# Reading a nanobody interface on a TusA family sulfurtransferase

The surface this nanobody covers runs from a strand near the target's N-terminus, through a loop, to a helix carrying both charged and hydrophobic side chains. The target is a sulfurtransferase TusA family protein from Thiomicrorhabdus.

Target sequence: MESSMNIDLTGLACPMPVIRLKKLFAENKGQHIDWTVSLSDRGAIKDLPAFCRQKGLHCELLADADVLQFKISGDLI

Starting nanobody: QLQLVESGGGLVQAGGSMRLSCAASRNIIDYTVGWHRQAPGKQRELVAKIWDDVTIYADSVKGRFTISRDNTKNTVYLQMNSLKVEDTAVYYCAAKDDYGPYSYWGQGTQVTVSS

Folding the sequences together gives this model.
Amino acid sequence: MESSMNIDLTGLACPMPVIRLKKLFAENKGQHIDWTVSLSDRGAIKDLPAFCRQKGLHCELLADADVLQFKISGDLI
Amino acid sequence: QLQLVESGGGLVQAGGSMRLSCAASRNIIDYTVGWHRQAPGKQRELVAKIWDDVTIYADSVKGRFTISRDNTKNTVYLQMNSLKVEDTAVYYCAAKDDYGPYSYWGQGTQVTVSS
Repeated sequence: MESSMNIDLTGLACPMPVIRLKKLFAENKGQHIDWTVSLSDRGAIKDLPAFCRQKGLHCELLADADVLQFKISGDLI
Repeated sequence: QLQLVESGGGLVQAGGSMRLSCAASRNIIDYTVGWHRQAPGKQRELVAKIWDDVTIYADSVKGRFTISRDNTKNTVYLQMNSLKVEDTAVYYCAAKDDYGPYSYWGQGTQVTVSS
């Protein structure tokens, strides 16, 4: 996958966004990523930054409206 | 064993729209299916992919292109809006299982965007 991608997880409810991201992280192990992730489940405001921190990734909230957008960046190990 | 056939390419003016189709020879629910493109003199690049309920887009097409899937027709679509001359390329449909490389490729369809 390209290092700069836009991932659409809108419409998914907890816990599906994290489950899908886990697979994408595994699929791209060893790469440096700079992804924009879109979600609609408000629980992601807390859960996604915490999950990214556990993986050693930077997670920045870019938009907080009907659609949440996050920038996830760093090296996948 | 899995065969992919692209259709819908052609000539379009900049700012226009076009829809590509990728018909699969069998059910594709368990595959990641993607559209890739290759412009003259450039390396092939991923444009968009769909896997289960996840869609993924390259920065260059985000907000203009939409990938979708109709599992009853074993078909994946790429809706391309607000087309630019730099979108001119041969577009390939490709599929892969979970962690493997893209192993199934169509023959490609030419998209040409004129200014």

The binder's CDR2 lies along the target strand from Met5 to Asp8 and reaches Arg20, Lys23, Leu24 and Glu27 on the helix, which CDR3 also meets. Residues are numbered sequentially along each chain, not by an antibody scheme.

All structures and changes in binding here are computed predictions, with no measurement to confirm them. Each round edits the baseline, the best design so far, beginning with the starting nanobody.

## Round 1

What happens on changing aspartate 52 to glutamate, valine 54 to tyrosine and tyrosine 57 to methionine?

The combination is predicted to weaken binding greatly and is dropped. In the baseline, binder Asp52 forms a salt bridge with target Arg20, Val54 rests against target Leu9 and Arg20, and Tyr57 hydrogen-bonds to target Asn6. The variant cannot be placed reliably, so crowding by the larger Tyr54 is only one possible cause.

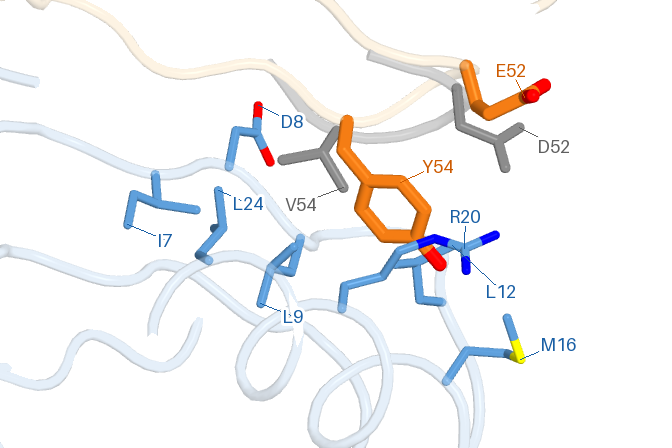
Valine 54 to tyrosine and aspartate 52 to glutamate, laid onto the baseline pose near target Leu9 and Arg20, with old side chains gray, new ones orange and target residues blue. Here and below, any dashes link polar atoms that lie close in one sampled model; the text follows the consensus of the predictions, so the two can differ.

## Round 2

How does isoleucine 56 to serine fare?

It is computed to be unfavorable, and isoleucine stays. Binder Ile56 sits against a hydrophobic patch of target Met5, Ile7 and Leu24. The variant's pose is uncertain, but a small polar serine probably covers that patch poorly.

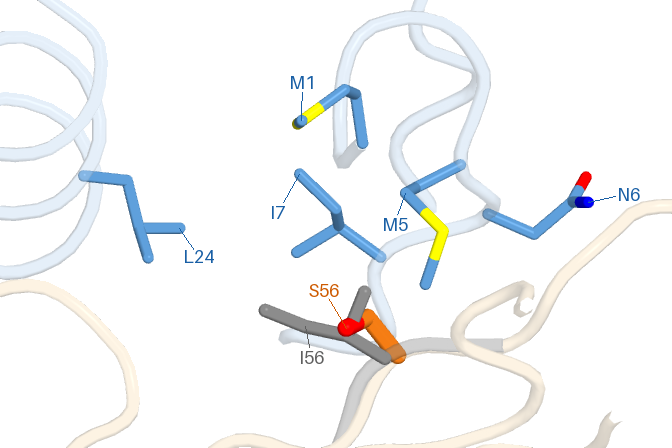
Isoleucine 56 to serine, with target Met5, Ile7 and Leu24.

## Round 3

What follows from tryptophan 51 to glutamate, aspartate 53 to tryptophan and threonine 55 to lysine?

This variant is expected to be a much weaker binder, so the baseline holds. Binder Trp51 lies across target Arg20, Lys23 and Leu24, Asp53 pairs with target Arg20, and the Thr55 backbone bonds to that of target Asp8. No dependable pose emerges. Losing both an aromatic contact and a salt bridge is a plausible explanation, though the edits cannot be separated.

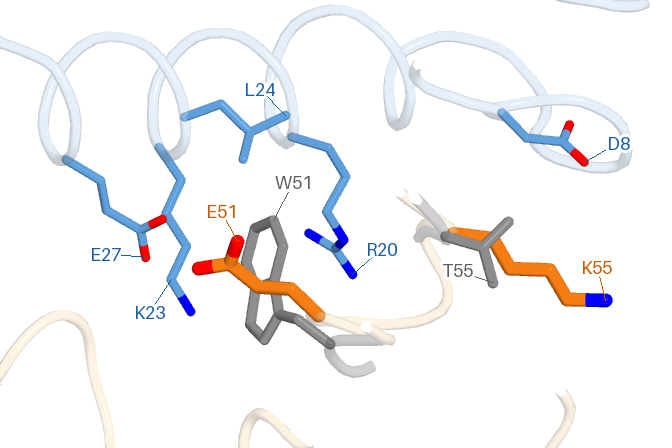
Tryptophan 51 to glutamate and threonine 55 to lysine, with target Asp8, Arg20, Lys23 and Leu24.

## Round 4

What is the effect of aspartate 53 to glycine, aspartate 98 to glutamate and tyrosine 99 to proline?

Predicted binding is about the same, and the edits are not kept. Binder positions 53 and 98 lose their salt bridges to target Arg20 and Lys23, respectively, and position 99 loses contact with target Ala26 and Glu27. A new backbone hydrogen bond from binder Asp52 to target Arg20 may compensate, or those contacts may contribute little.

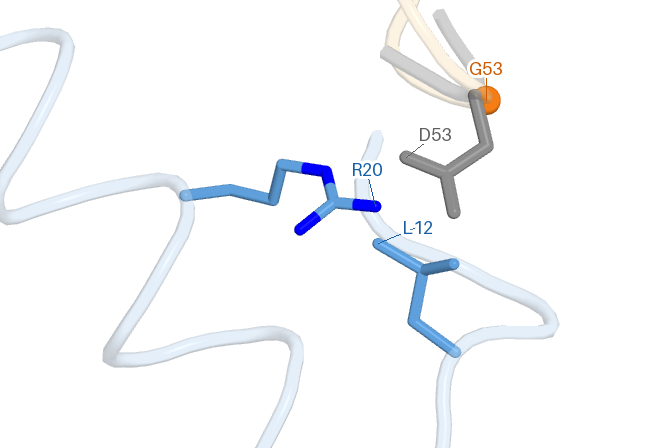
Aspartate 53 to glycine, with target Leu12 and Arg20.

## Round 5

How does the design respond to tryptophan 51 to phenylalanine, isoleucine 56 to valine and tyrosine 102 to tryptophan?

Together they are predicted to strengthen binding greatly, and all three enter the baseline. Binder Phe51 keeps target Lys23 and Leu24 but leaves Arg20, while binder Val56 keeps target Met5 and Ile7 but leaves Leu24. In CDR3, Trp102 grazes target Glu2, where tyrosine makes no lasting contact. Smaller hydrophobic side chains may let CDR2 settle more comfortably, but no single edit can take the credit.

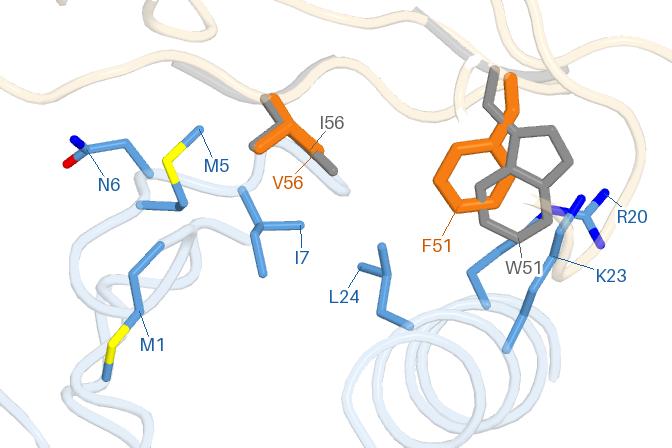
Isoleucine 56 to valine and tryptophan 51 to phenylalanine, with target Met5, Ile7, Lys23 and Leu24.

## Round 6

What comes of valine 56 to threonine, tyrosine 57 to histidine and aspartate 98 to glutamate?

The set is computed to be strongly unfavorable and is discarded. The baseline's Val56 and Tyr57 both engage the target strand, whereas Asp98 now only brushes the helix. With no reliable pose, the cause is unclear, though threonine would bring a hydroxyl to the hydrophobic target Met5 and Ile7.

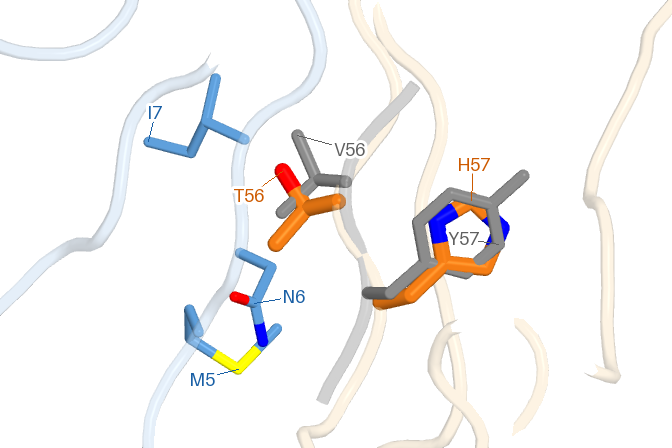
Valine 56 to threonine and tyrosine 57 to histidine, with target Met5, Asn6 and Ile7.

## Round 7

Where do threonine 32 to lysine, threonine 55 to tyrosine and tyrosine 99 to serine lead?

A much weaker binder is expected, and the baseline stands. In CDR1, Lys32 turns a glancing contact into a salt bridge with target Glu27, but approaches the like charge of target Lys23. Binder Tyr55 keeps the backbone bond to target Asp8, Ser99 loses touch with the helix, and Tyr57 loses a hydrogen bond to target Asn6. Repulsion and lost contacts may together outweigh the new bridge.

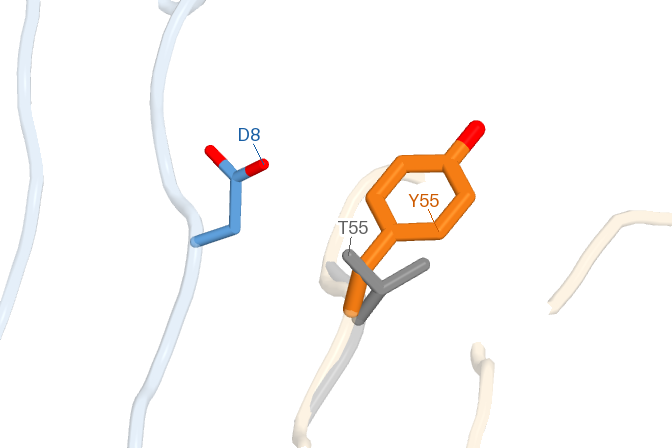
Threonine 55 to tyrosine, with target Asp8.

## Round 8

What do aspartate 53 to glutamate and aspartate 98 to asparagine do?

The pair is predicted to strengthen binding and is carried forward. Binder Glu53, like aspartate, touches target Leu12 and bridges to Arg20. Binder Asn98 only skims target Glu27. The contacts change too little to explain the gain, though the longer acid may reach the arginine more easily.

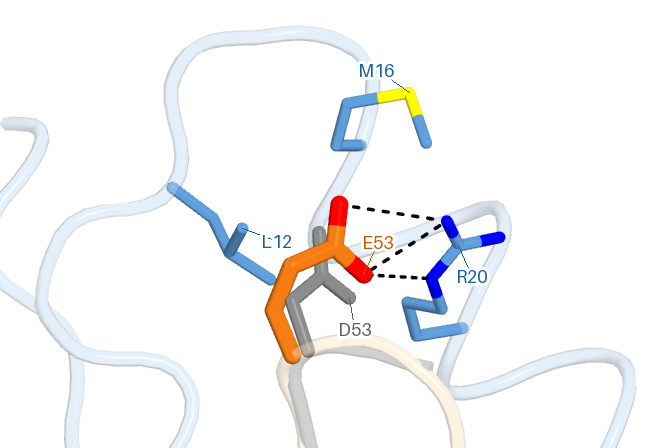
Aspartate 53 to glutamate, with target Leu12, Met16 and Arg20.

## Round 9

How do phenylalanine 51 to tryptophan and tyrosine 99 to glutamine compare with the baseline?

They are computed to be highly unfavorable, and neither is kept. Binder Trp51 regains contact with target Arg20, while Gln99 lies against target Lys23 and Glu27 instead of Ala26 and Glu27. Touching more of the target need not mean fitting it better. This round and round 5 suggest a preference for the smaller ring, although neither isolates it.

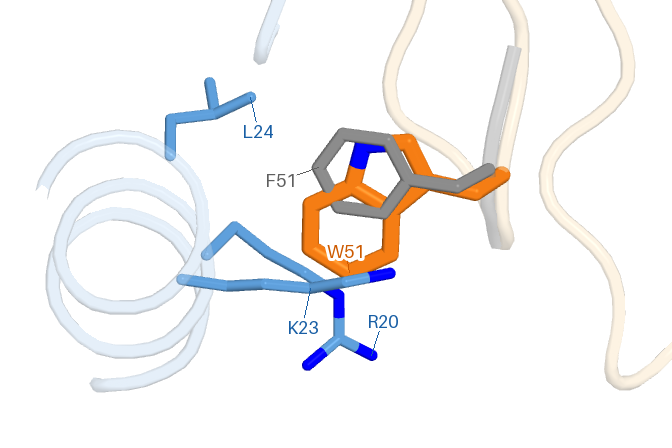
Phenylalanine 51 to tryptophan, with target Arg20, Lys23 and Leu24.

## Round 10

What results from tyrosine 57 to proline, asparagine 98 to glutamate and tyrosine 99 to tryptophan?

The edits are predicted to weaken binding sharply and are set aside. In the baseline, Tyr57 pairs backbone to backbone with target Asn6, while Asn98 and Tyr99 sit by target Glu27. The variant has no trustworthy pose. Proline lacks a backbone NH and could disrupt the pairing, and binder Glu98 could repel the target's acid.

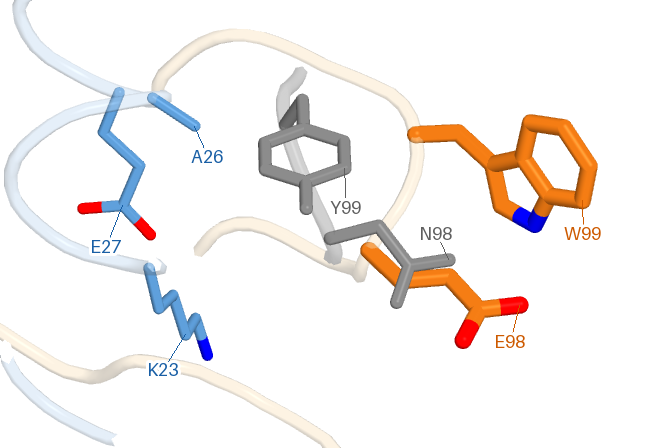
Tyrosine 99 to tryptophan and asparagine 98 to glutamate, laid onto the baseline pose near target Lys23, Ala26 and Glu27.

## Round 11

What does tyrosine 99 to asparagine do alone?

It is computed to be roughly neutral, and tyrosine remains. Binder Tyr99 rests on target Ala26 and Glu27, whereas Asn99 only brushes these and Lys23. The ring seems to add little here, which points toward position 51 as the likelier cause in round 9.

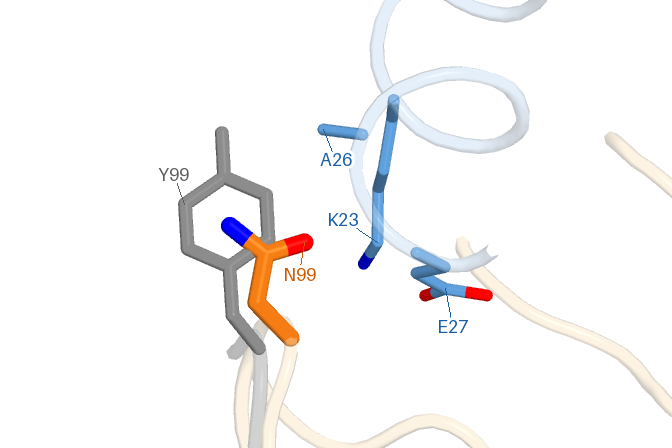
Tyrosine 99 to asparagine, with target Lys23, Ala26 and Glu27.

## Round 12

How does a variant with lysine 49 to tyrosine, tyrosine 57 to phenylalanine and asparagine 98 to arginine rank?

It is expected to be a far weaker binder and is not adopted. Binder Lys49 bridges to target Glu2 and Glu27, and tyrosine trades this for contact with target Leu24. Binder Leu46 also loses target Glu2, and Asp59 its hydrogen bond to target Ser4. Binder Phe57 and Arg98 keep their predecessors' contacts, so the missing charge at 49 is the leading suspect, though unproven.

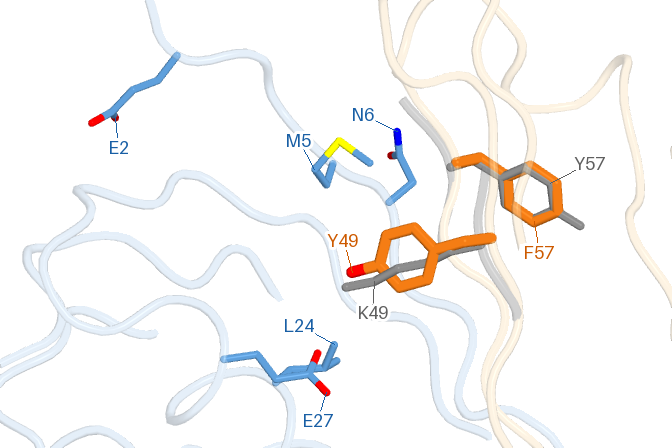
Tyrosine 57 to phenylalanine and lysine 49 to tyrosine, with target Glu2, Asn6, Leu24 and Glu27.

## Round 13

What happens with aspartate 97 to glutamate?

The edit is computed to be favorable and joins the baseline. Neither side chain makes a persistent contact with the target. Nearby, however, binder Asn98 gains a hydrogen bond to target Lys23 and Tyr99 a backbone hydrogen bond to target Glu27, while binder Lys49 loses its bridge to that glutamate. The effect is probably indirect, through the way CDR3 sits.

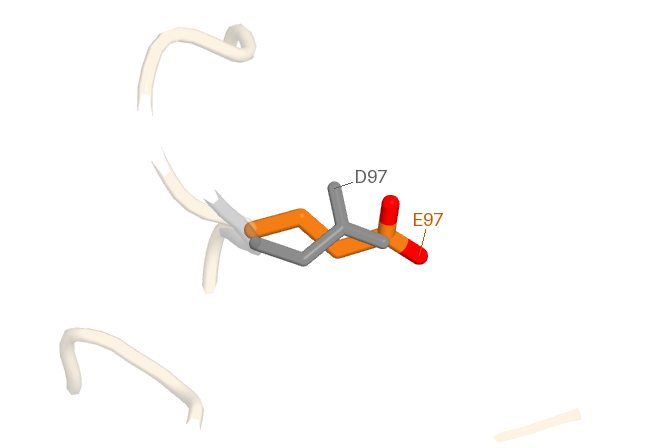
Aspartate 97 to glutamate, with no target residue close enough to draw.

## Round 14

What is the outcome of valine 56 to threonine with lysine 96 to tyrosine?

Binding is predicted to weaken, so both edits are left behind. Binder Thr56 still touches target Met5 and Ile7, but is more polar. Binder Tyr96 replaces a salt bridge to target Glu27 with a hydrogen bond and packing. Other contacts shift too: binder Lys49 regains target Glu27, but Phe51 leaves target Leu24 and Glu53 loses its bridge to target Arg20. Either edit could be responsible.

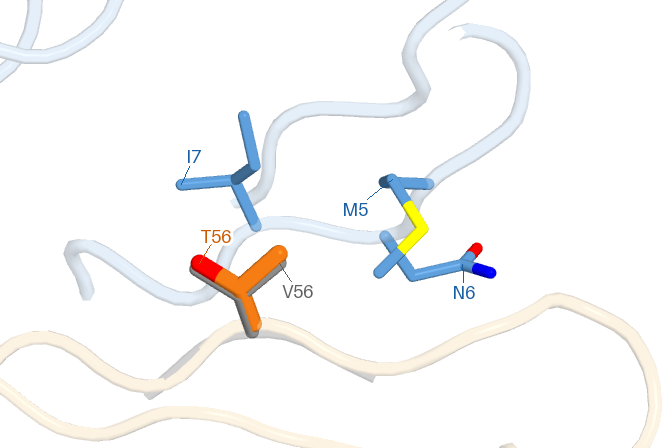
Valine 56 to threonine, with target Met5, Asn6 and Ile7.

## Round 15

How does phenylalanine 51 to aspartate affect the design?

This single edit is predicted to weaken binding greatly, and phenylalanine stays. Binder Asp51 gains a salt bridge to target Lys23 but gives up the ring's packing against Lys23 and Leu24. Binder Tyr99 also loses its backbone bond to target Glu27. A charge pair apparently cannot replace hydrophobic cover over the leucine and the lysine's carbon chain.

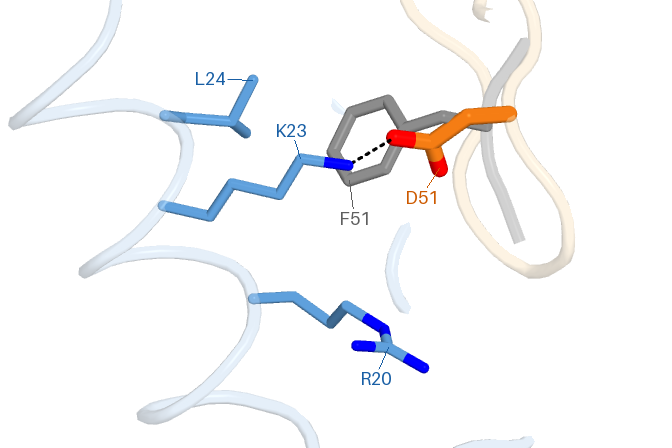
Phenylalanine 51 to aspartate, with target Arg20, Lys23 and Leu24.

## Round 16

What follows from lysine 49 to aspartate, tyrosine 57 to asparagine and lysine 96 to histidine?

The combination is computed to be very unfavorable, leaving the baseline unchanged. Binder Lys49 and Lys96 pair with target Glu2 and Glu27, respectively, and Tyr57 bonds to target Asn6. The variant's placement is unresolved, but reversing one positive charge and largely removing another would probably suit those acids poorly.

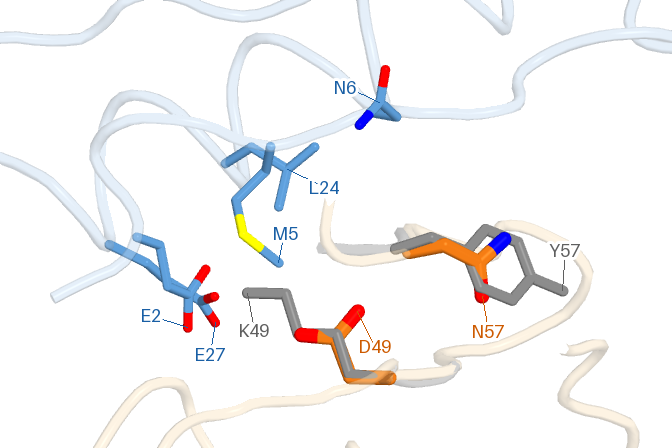
Lysine 49 to aspartate and tyrosine 57 to asparagine, laid onto the baseline pose near target Glu2, Asn6 and Glu27.

## Round 17

Where does lysine 96 to arginine leave the design?

The variant is expected to bind about as well, and lysine is retained. Binder Arg96 forms its salt bridge with target Glu2 instead of Glu27. One charge pair seems to stand in for the other.

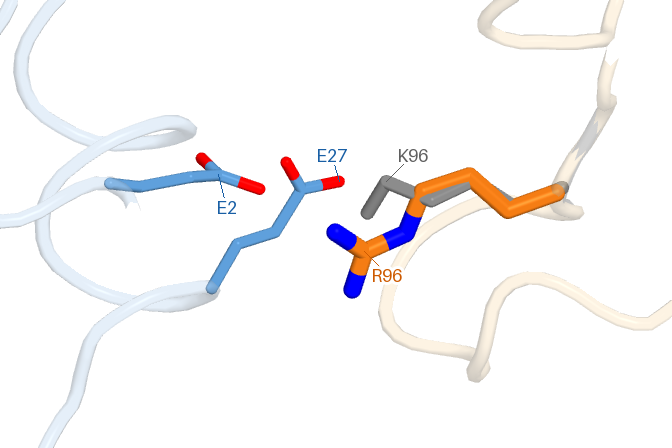
Lysine 96 to arginine, with target Glu2 and Glu27.

## Round 18

What comes of phenylalanine 51 to tyrosine?

A weaker binder is expected, so the edit is dropped. Binder Tyr51 keeps contact with target Lys23 and Leu24, touches Arg20 and hydrogen-bonds to that arginine's backbone. These contacts do not explain the loss. Stripping water from the hydroxyl, or making room for it, may cost more than the bond returns.

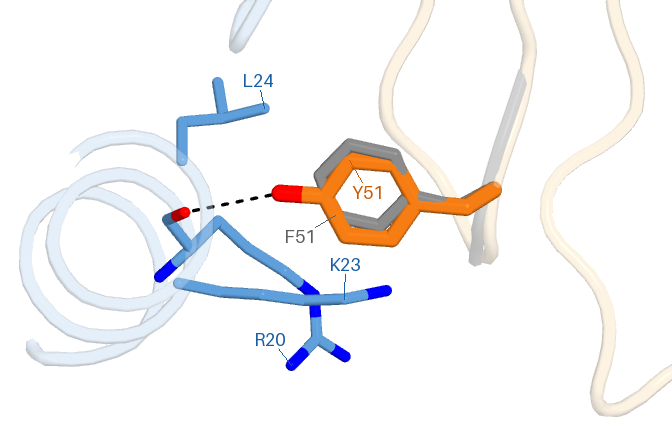
Phenylalanine 51 to tyrosine, with target Arg20, Lys23 and Leu24.

## Round 19

How do threonine 55 to valine and tyrosine 57 to serine fare?

Predicted binding is essentially unchanged, and the baseline stays. Binder Val55 and Ser57 preserve the backbone pairing with target Asp8 and Asn6, although a further bond to Asn6 disappears. Binder Val56 and Ala58 gain contact with target Leu24 and Met5, respectively, and Asp59 now meets target Ser4 backbone to backbone. Pairing through the main chain probably explains why these side chains can be exchanged.

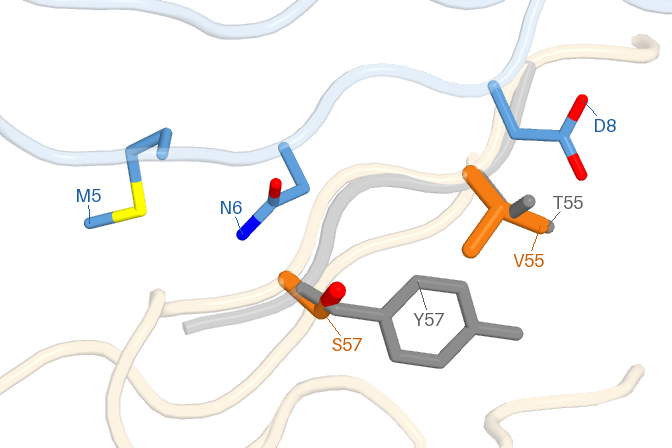
Threonine 55 to valine and tyrosine 57 to serine, with target Met5, Asn6 and Asp8.

## The resulting design

The best design overall is the baseline from round 13, expected to be a much stronger binder than the start. It carries tryptophan 51 to phenylalanine, aspartate 53 to glutamate, isoleucine 56 to valine, aspartate 97 to glutamate, aspartate 98 to asparagine and tyrosine 102 to tryptophan. Its interface is modelled with confidence.

Final sequence: QLQLVESGGGLVQAGGSMRLSCAASRNIIDYTVGWHRQAPGKQRELVAKIFDEVTVYADSVKGRFTISRDNTKNTVYLQMNSLKVEDTAVYYCAAKENYGPWSYWGQGTQVTVSS

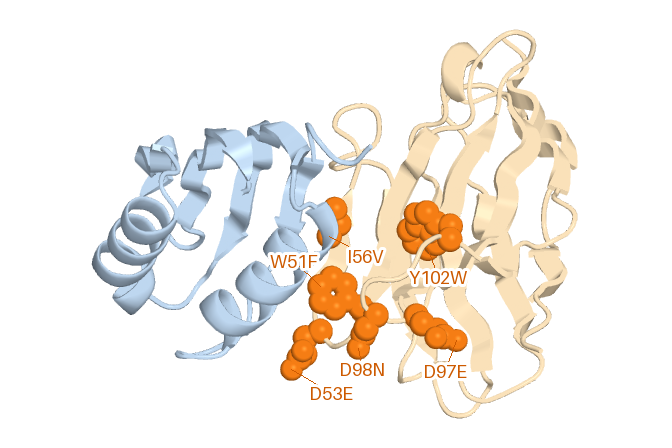
The whole final complex, with the target pale blue, the binder pale orange and side chains that differ from the start as orange spheres.

## What this target wants from a binder

The predictions favor a compact hydrophobic center in CDR2, with Phe51 against target Lys23 and Leu24 and Val56 against target Met5 and Ile7. Beside it, binder positions 55 and 57 pair with the target strand through their backbones and tolerate some side-chain variation. Framework residues Leu46, Asp59 and Lys62 extend the contact along the target's N-terminal segment.

Around this center, the predictions favor complementary charges: acids at binder positions 52 and 53 facing target Arg20, and positive side chains at 49 and 96 facing target Glu2 and Glu27. In CDR3, they favor Glu97, which seems to act through its neighbors, while the ring at 99 appears replaceable, at least by asparagine.

The predictions argue against polar side chains at binder position 56 and against an acid, an added hydroxyl or probably a larger ring at 51. With less certainty, because the edits come in groups, they also disfavor proline at 57, lysine at 32 and loss of the positive charge at 49 or 96.